# Side-chain preferences of a minibinder against structural protein P5

The target is structural protein P5: MTRPARGIRNNNPGNIDYNKANNWKGQLPHDPSIEPRFCRFESPAYGIRALMALLRTYQRKYGLKTVSGLIDRWAPTNENNTRAYINGVAKELGVSPTDVISLYDKATTIKLAKAIIRHENGSQPYDEATFEKAWGLL

The starting design is a 68-residue minibinder: MLKKILKAFKRIKKIMKRKYNASIKIKKTEIDANFLYFIVKTSKGDIFYFKVNIKTGDIYYKNKKDLR

This is the structural model for those sequences.
């Protein structure tokens, strides 16, 4: 049995890159001997909170209001894989890729976070209580 | 696993040539769970991070200057 993916082990399921200029709530001190690239968080709830907070920043700062726009920013890839990713996320949310969504709507935000976690890590191992806690930490 | 790493590298070379008209040099390769991670340096001086899902073949990449 393979060990959990890097993002799951880091409590950083969004695989947010470490940046010295950032100080995320619940972020552990950077330790390159453990994880040289990505942030580590003290709990899954804080890592998921950071993912949700970053999505809100993308929407606010760049005006990205749709699944298509957010996923293109979050995980730019080759053109074919990005379209499939976008369509899958939109289907999970029950919207078209170009429908306007709000990241201040709890259900929408949690569904989007779950979909991103699944694509980033190959699985979504967290229960609903963990997402609820992350939402409360925003 | 070596075969999968070499296959992924060939795909990465094609992406970088097609999208950026650049050749690449691998700086680091890492395997983690079902993912391959590559750090590449381009002939134009950029550093790119690549992530390849071994099971699906999906490739994700970003320029280091564009880190979120």
């Amino acid at each position: 049995m393979t060990r959990p993916a890097r993002g799951i082990r880091n409590n950083n399921p969004g695989n947010i890159d470490y940046n010295k200029a950032n100080n995320w709530k619940g972020q552990l001190p950077h330790d390159p001997s453990i994880e040289p690239r990505f942030c580590r968080f003290e709990s899954p709830a804080y890592g998921i909170r950071a993912l949700m907070a970053l999505l809100r920043t993308y929407q606010r700062k760049y005006g990205l209001k749709t699944v298509s726009g957010l996923i293109d920013r979050w995980a730019p890839t080759n053109e074919n894989n990005t379209r499939a990713y976008i369509n899958g996320v939109a289907k999970e949310l029950g919207v078209s890729p170009t429908d306007v969504i709000s990241l201040y709507d709890k259900a929408t935000t949690i569904k989007l976070a779950k979909a991103i976690i699944r694509h980033e890590n190959g699985s979504q191992p967290y229960d609903e209580a963990t997402f609820e806690k992350a939402w409360g930490l925003l | 696993m070596l075969k999968k790493i070499l296959k992924a590298f060939k795909r990465i070379k094609k992406i970088m040539k097609r999208k950026y008209n650049a050749s690449i040099k691998i700086k680091k390769t890492e395997i983690d769970a079902n993912f391959l991670y590559f750090i590449v340096k381009t002939s134009k001086g950029d550093i790119f991070y690549f992530k390849v899902n071994i099971k699906t073949g999906d490739i994700y990449y970003k320029n280091k200057k564009d880190l979120r």

The site on P5 consists largely of loops. Its basic patch of Arg3, Arg6 and Arg9 faces the binder's first strand, while Arg37, Phe38, Glu120 and Asn121 meet the middle strands. The target stretch from Trp74 to Tyr85 receives the fourth strand and the C-terminal tail. All structures and binding effects described here are computed rather than measured.

## 1. Tyr61 to Asn

Binder Tyr61, on the fourth strand, rests against target Thr77 and Asn78. Relative to the starting design, Asn is predicted to give an equivalent binder, and Tyr stays. Asn61 only grazes target Thr77 and the binder shifts, gaining hydrogen bonds to target His119 and Arg37 but losing a salt bridge to Asp17. These changes may offset one another.

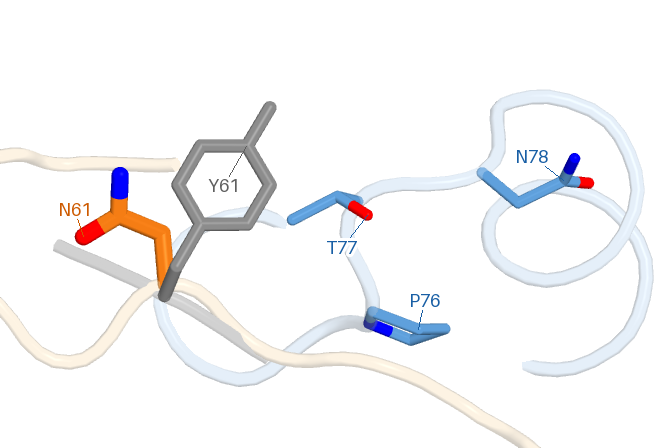
Tyr61 to Asn, with the old side chain gray, the new one orange and target Pro76, Thr77 and Asn78 blue. Throughout, dashed lines are the polar contacts of just the one model drawn; a bond that most other predictions lack is treated as absent in the text.

## 2. Lys62 to Arg

Binder Lys62 forms a salt bridge with target Asp17 but lies near the positive Arg37. When Arg is introduced, the modelled complex is far tighter, making this mutant the best design so far. Arg62 hydrogen-bonds to the target backbone at Arg73 and Trp74 and lies against Pro76. The reach and multiple donors of its guanidinium group probably outweigh both the lost salt bridge and the nearby charges of target Arg37 and Arg73.

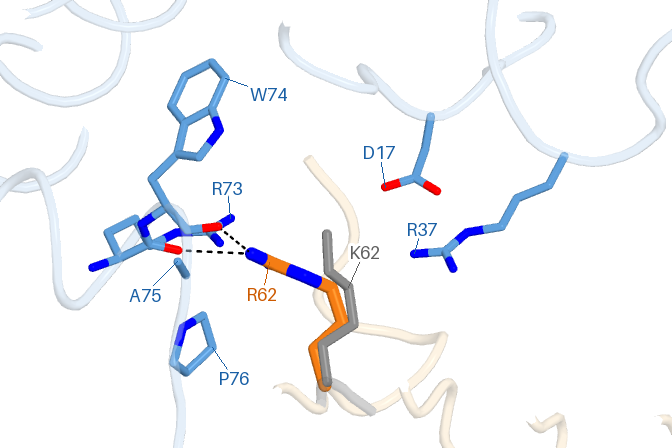
Lys62 to Arg among target Asp17, Arg37, Arg73, Trp74 and Pro76.

## 3. Tyr37 to Trp

Binder Tyr37, on the second strand, now contacts target Arg6. With Trp, the binder is expected to bind more avidly, and the substitution is carried forward. Trp37 meets both Arg6 and Phe38 of the target, suggesting that the larger ring spans them better in this design.

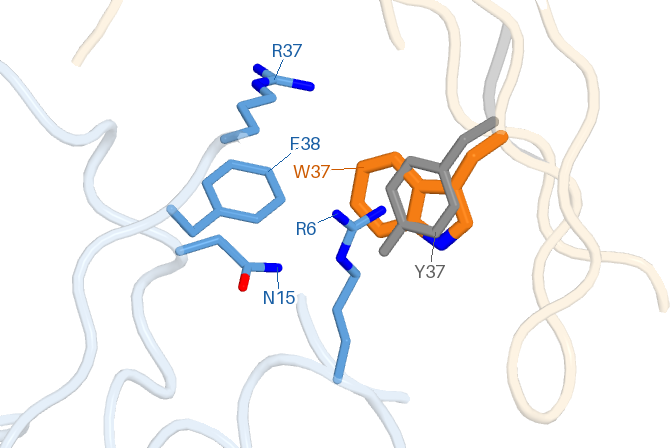
Tyr37 to Trp beside target Arg6 and Phe38.

## 4. Phe35 to Val, Tyr60 to Glu and Asp66 to Ala

Binder Phe35 contacts target Asn121, Tyr60 lies against target Ala75 and Tyr85, and Asp66 brushes target Arg73. Together the substitutions make a far poorer predicted binder and are set aside. Val35 and Ala66 have no lasting contacts, while Glu60 hydrogen-bonds to target His119 but approaches the negative Glu120. Lost aromatic packing and charge repulsion are plausible causes, although no single substitution can be blamed.

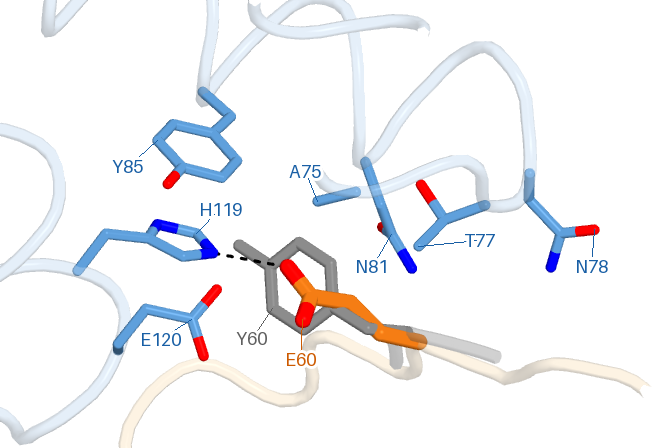
Tyr60 to Glu near target Ala75, Tyr85, His119 and Glu120.

## 5. Tyr60 to Trp

Here binder Tyr60, against target Ala75 and Tyr85, changes alone. When Trp is introduced, the computed complex is weaker, so Tyr remains. The indole keeps both contacts and adds target Asn81 and Thr82, so the contacts do not explain the decline.

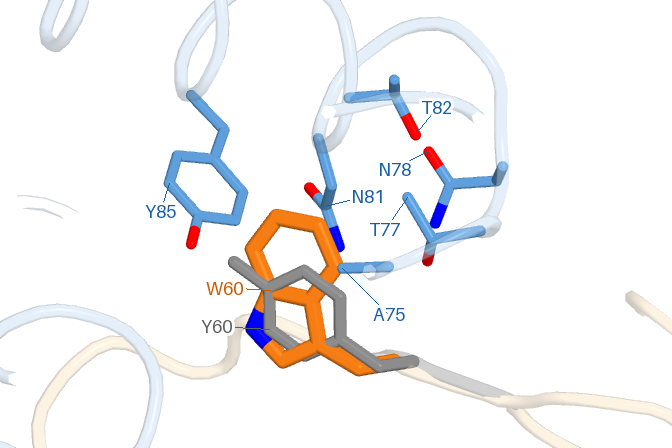
Tyr60 to Trp among target Ala75, Asn81, Thr82 and Tyr85.

## 6. Tyr61 to Phe

Binder Tyr61 leans on target Thr77. With Phe, predicted binding is much as before, and the substitution is not kept. The ring still meets target Thr77, which suggests that the hydroxyl contributes little.

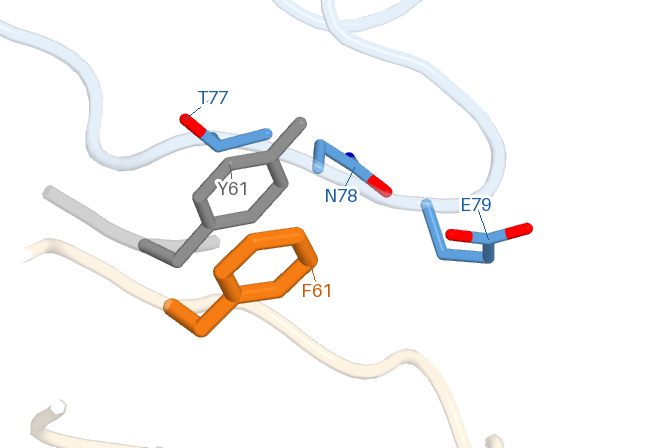
Tyr61 to Phe beside target Thr77, Asn78 and Glu79.

## 7. Lys28 to Leu, Ala33 to Glu and Tyr60 to Trp

Binder Lys28 has no persistent target contact, Ala33 touches target Ala5 from a loop, and Tyr60 meets target Ala75 and Tyr85. The combination gives a better predicted binder, which becomes the best design so far.

Leu28 stays off the interface. Glu33 lies along target Pro4 and Ala5, hydrogen-bonds to the Ala5 backbone and pairs its main chain with that of Arg3. Trp60 now meets target Pro76, Asn78, Asn81, Tyr85 and His119. Binder Glu30 also gains salt bridges to target Arg3 and Arg9, as binder Asp32 loses its bridge to the latter. A better fit to the basic patch may be responsible, but this mutant cannot separate the three substitutions.

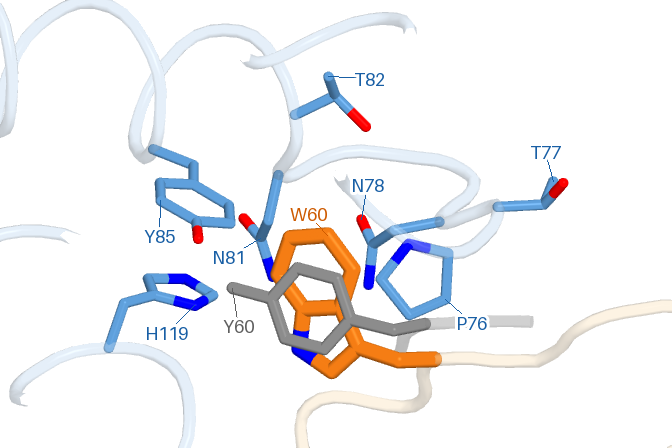
Tyr60 to Trp among target Pro76, Asn78, Asn81, Tyr85 and His119.

## 8. Trp60 to Tyr

Binder Trp60, with the contacts just described, reverts to Tyr. The modelled complex is about as tight, and Trp is retained. Tyr60 keeps target Pro76, Asn78 and His119 but gives up Asn81 and Tyr85. The preceding gain therefore probably comes from binder Leu28, Glu33 or both, with the contacts pointing to Glu33.

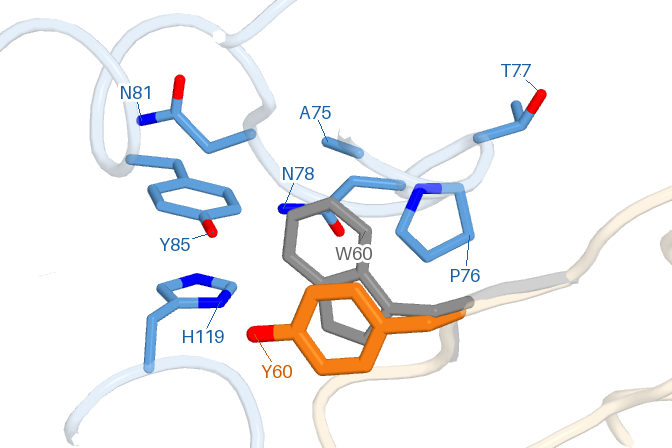
Trp60 to Tyr near target Pro76, Asn78 and His119.

## 9. Ile15 to Asn, Trp60 to Lys and Arg62 to Val

Ile15, on the binder's helix, touches target Glu79. Binder Trp60 and Arg62 both meet target Pro76, and the arginine bonds to the backbone of target Trp74. With all three replaced, the binder is expected to bind less avidly, and the mutant is dropped. Asn15 loses contact, Lys60 only skims target Thr77 and His119, and Val62 makes a backbone hydrogen bond to target Arg37. The binder shifts and loses main-chain bonds to target Thr77 and Asn78, so the substitutions may jointly loosen its fourth strand.

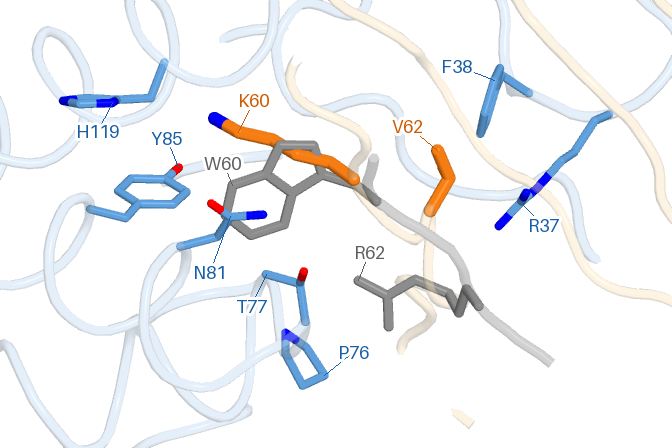
Trp60 to Lys and Arg62 to Val near target Arg37, Pro76, Thr77 and His119.

## 10. Arg68 to Val

The binder's terminal Arg68 hydrogen-bonds to the target backbone at Gly14, Asn15 and Trp74 and forms a salt bridge with Glu120. Relative to the best design so far, Val makes a poorer predicted binder and is not adopted. It contacts only target Tyr58, which apparently cannot compensate for the lost polar network.

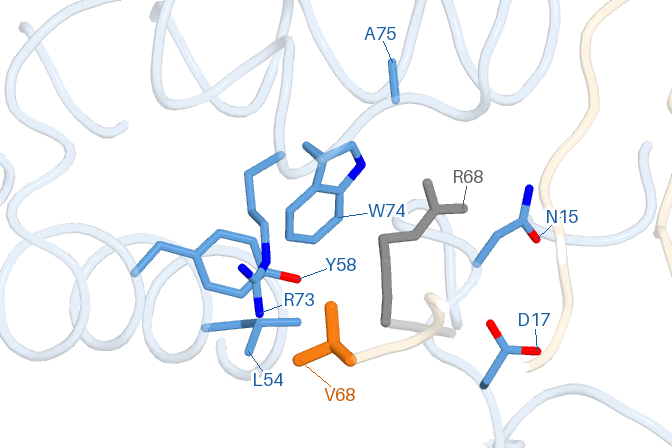
Arg68 to Val among target Asn15, Tyr58 and Trp74.

## 11. Ile31 to Asp

Binder Ile31, on the first strand, has only marginal contact with target Arg3. When Asp is introduced, computed binding is essentially no different, and Ile stays. Asp31 is just as peripheral, suggesting that an acid gains little near the basic patch unless placed to engage it.

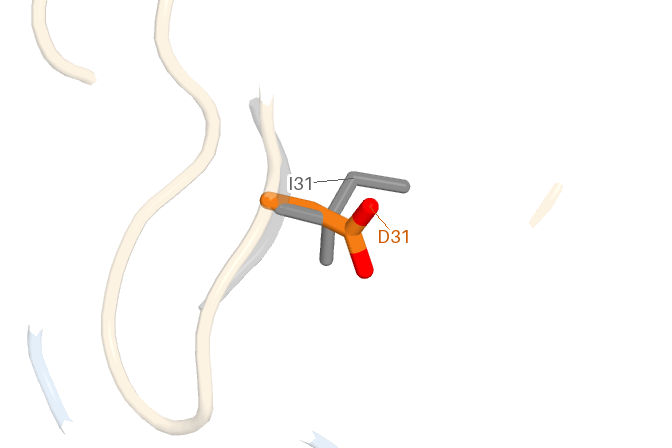
Ile31 to Asp, with no target residue close enough to be drawn.

## 12. Asp32 to Ile

Binder Asp32 sits against target Pro4 and Ala5 and hydrogen-bonds to the backbone of Arg6. With Ile, the binder is predicted to bind far less avidly, so Asp is kept. Ile32 touches target Ala5 and Arg6, but its side chain cannot hydrogen-bond, and binder Glu30 and Glu33 lose their bonds to target Arg3. The short carboxylate seems to position this whole acidic segment.

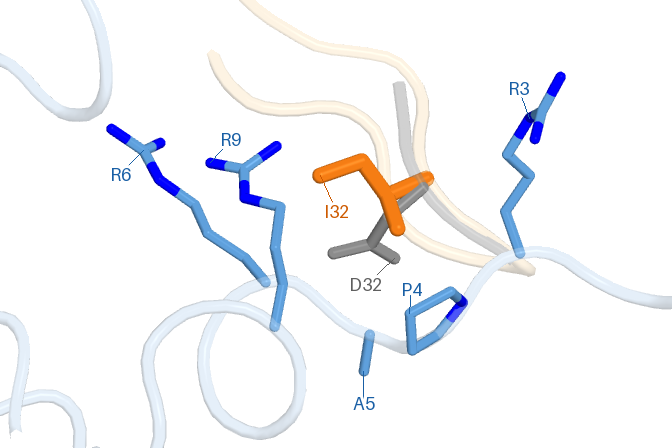
Asp32 to Ile beside target Arg3, Pro4, Ala5 and Arg6.

## 13. Trp60 to Phe

Binder Trp60 covers target Pro76, Asn78, Asn81, Tyr85 and His119. Phe makes an equivalent binder in the prediction, and Trp remains. The smaller ring retains target Pro76 and Asn78, while binder Lys19 gains a salt bridge to target Glu79. In this design, a plain aromatic ring appears sufficient.

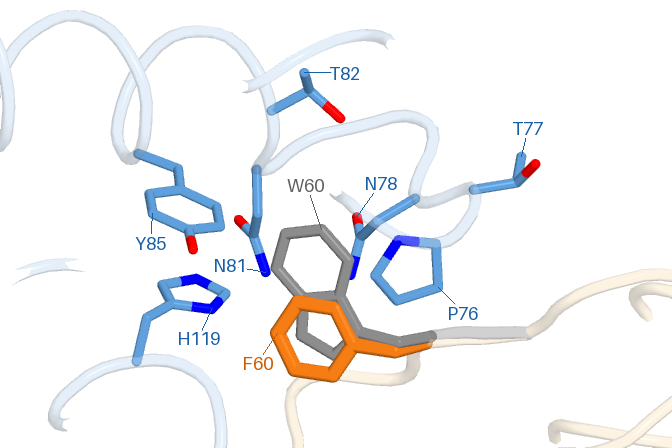
Trp60 to Phe near target Pro76, Asn78 and Tyr85.

## 14. Leu67 to Arg

Leu67, in the binder's tail, rests on target Asp17. When Arg is introduced, the modelled complex is about as tight, and Leu stays. Arg67 touches the same aspartate without forming a salt bridge, which may be why the added charge brings no benefit.

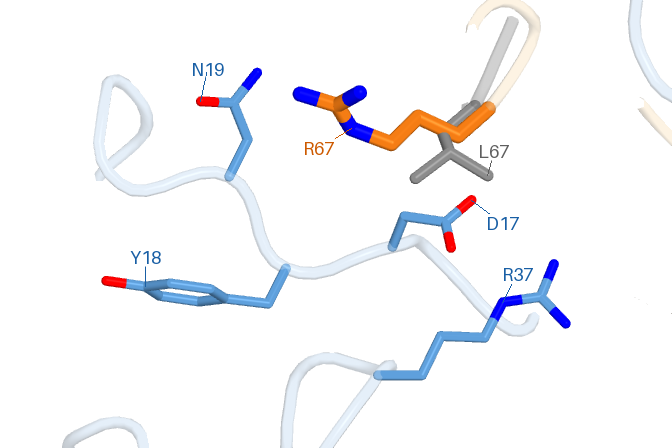
Leu67 to Arg beside target Asp17 and Arg37.

## 15. Lys19 to Tyr, Trp60 to Phe and Arg68 to Phe

Lys19, on the binder's helix, grazes target Thr77 and Glu79. Trp60 covers the surface around target Pro76, and Arg68 bonds to the target backbone and Glu120. With these substitutions, the binder is expected to bind less avidly, and none is carried forward.

Tyr19 brushes target Asn78, Phe60 meets target Thr77, Asn81 and His119, and Phe68 lies against target Trp24, Leu54, Thr57 and Tyr58. Since Phe60 alone is tolerated and Val68 alone is unfavorable, losing the arginine's polar bonds is the likeliest cause, though Tyr19 may contribute.

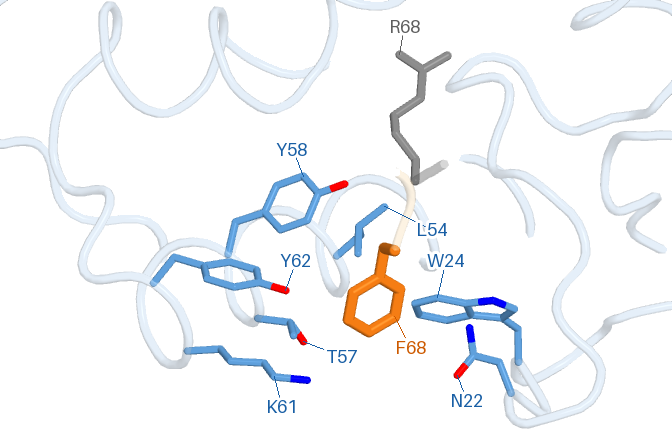
Arg68 to Phe among target Trp24, Leu54, Thr57 and Tyr58.

## 16. Trp37 to Tyr

Binder Trp37 spans target Arg6 and Phe38. Reverting to Tyr gives an equivalent predicted binder, and Trp is retained. Tyr37 loses target Phe38 at no evident cost, so the earlier advantage of Trp may depend on the surrounding sequence.

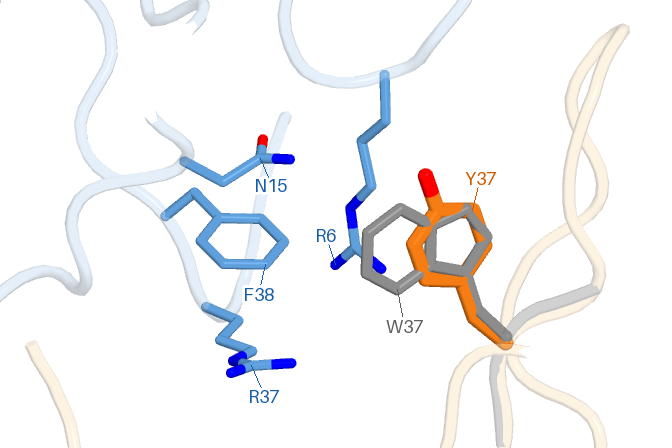
Trp37 to Tyr beside target Arg6 and Phe38.

## The best design and what P5 favors

The best design overall is mutant 7: MLKKILKAFKRIKKIMKRKYNASIKIKLTEIDENFLWFIVKTSKGDIFYFKVNIKTGDIWYRNKKDLR

It carries Leu28, Glu33, Trp37, Trp60 and Arg62 in place of the starting residues. It is predicted to bind far better than the starting design, and its interface is modelled with confidence.

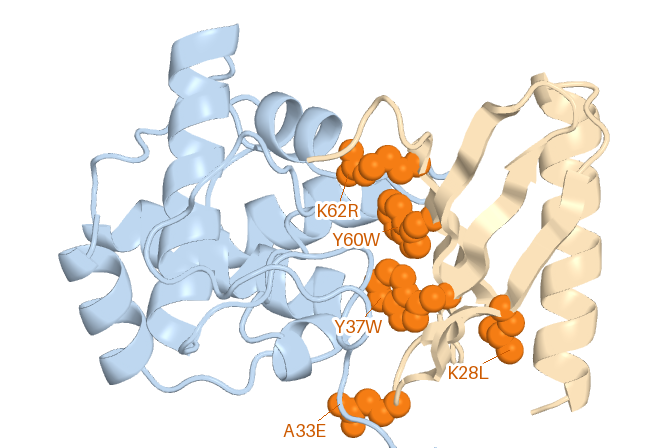
The final complex, with the target pale blue, the binder pale orange and side chains that differ from the start as orange spheres.

The predictions favor polar side chains that reach the target's backbone: Asp at binder position 32 for target Arg6, Arg at 62 for target Trp74, and Arg at 68 for target Gly14, Asn15 and Trp74. Binder Glu30 and Glu33 appear to suit the basic patch, although neither is tested alone. Between these anchors, binder position 60 accepts Trp, Tyr or Phe in the best design, and position 37 accepts Trp or Tyr, with the preferred ring depending on context. Binder positions 31, 61 and 67 tolerate the substitutions tried.

The predictions disfavor hydrophobic replacements for binder Asp32 or Arg68, even when these create new packing. On the weaker evidence of combined substitutions, they also argue against a charged residue at binder position 60 and against Val at 35 or 62.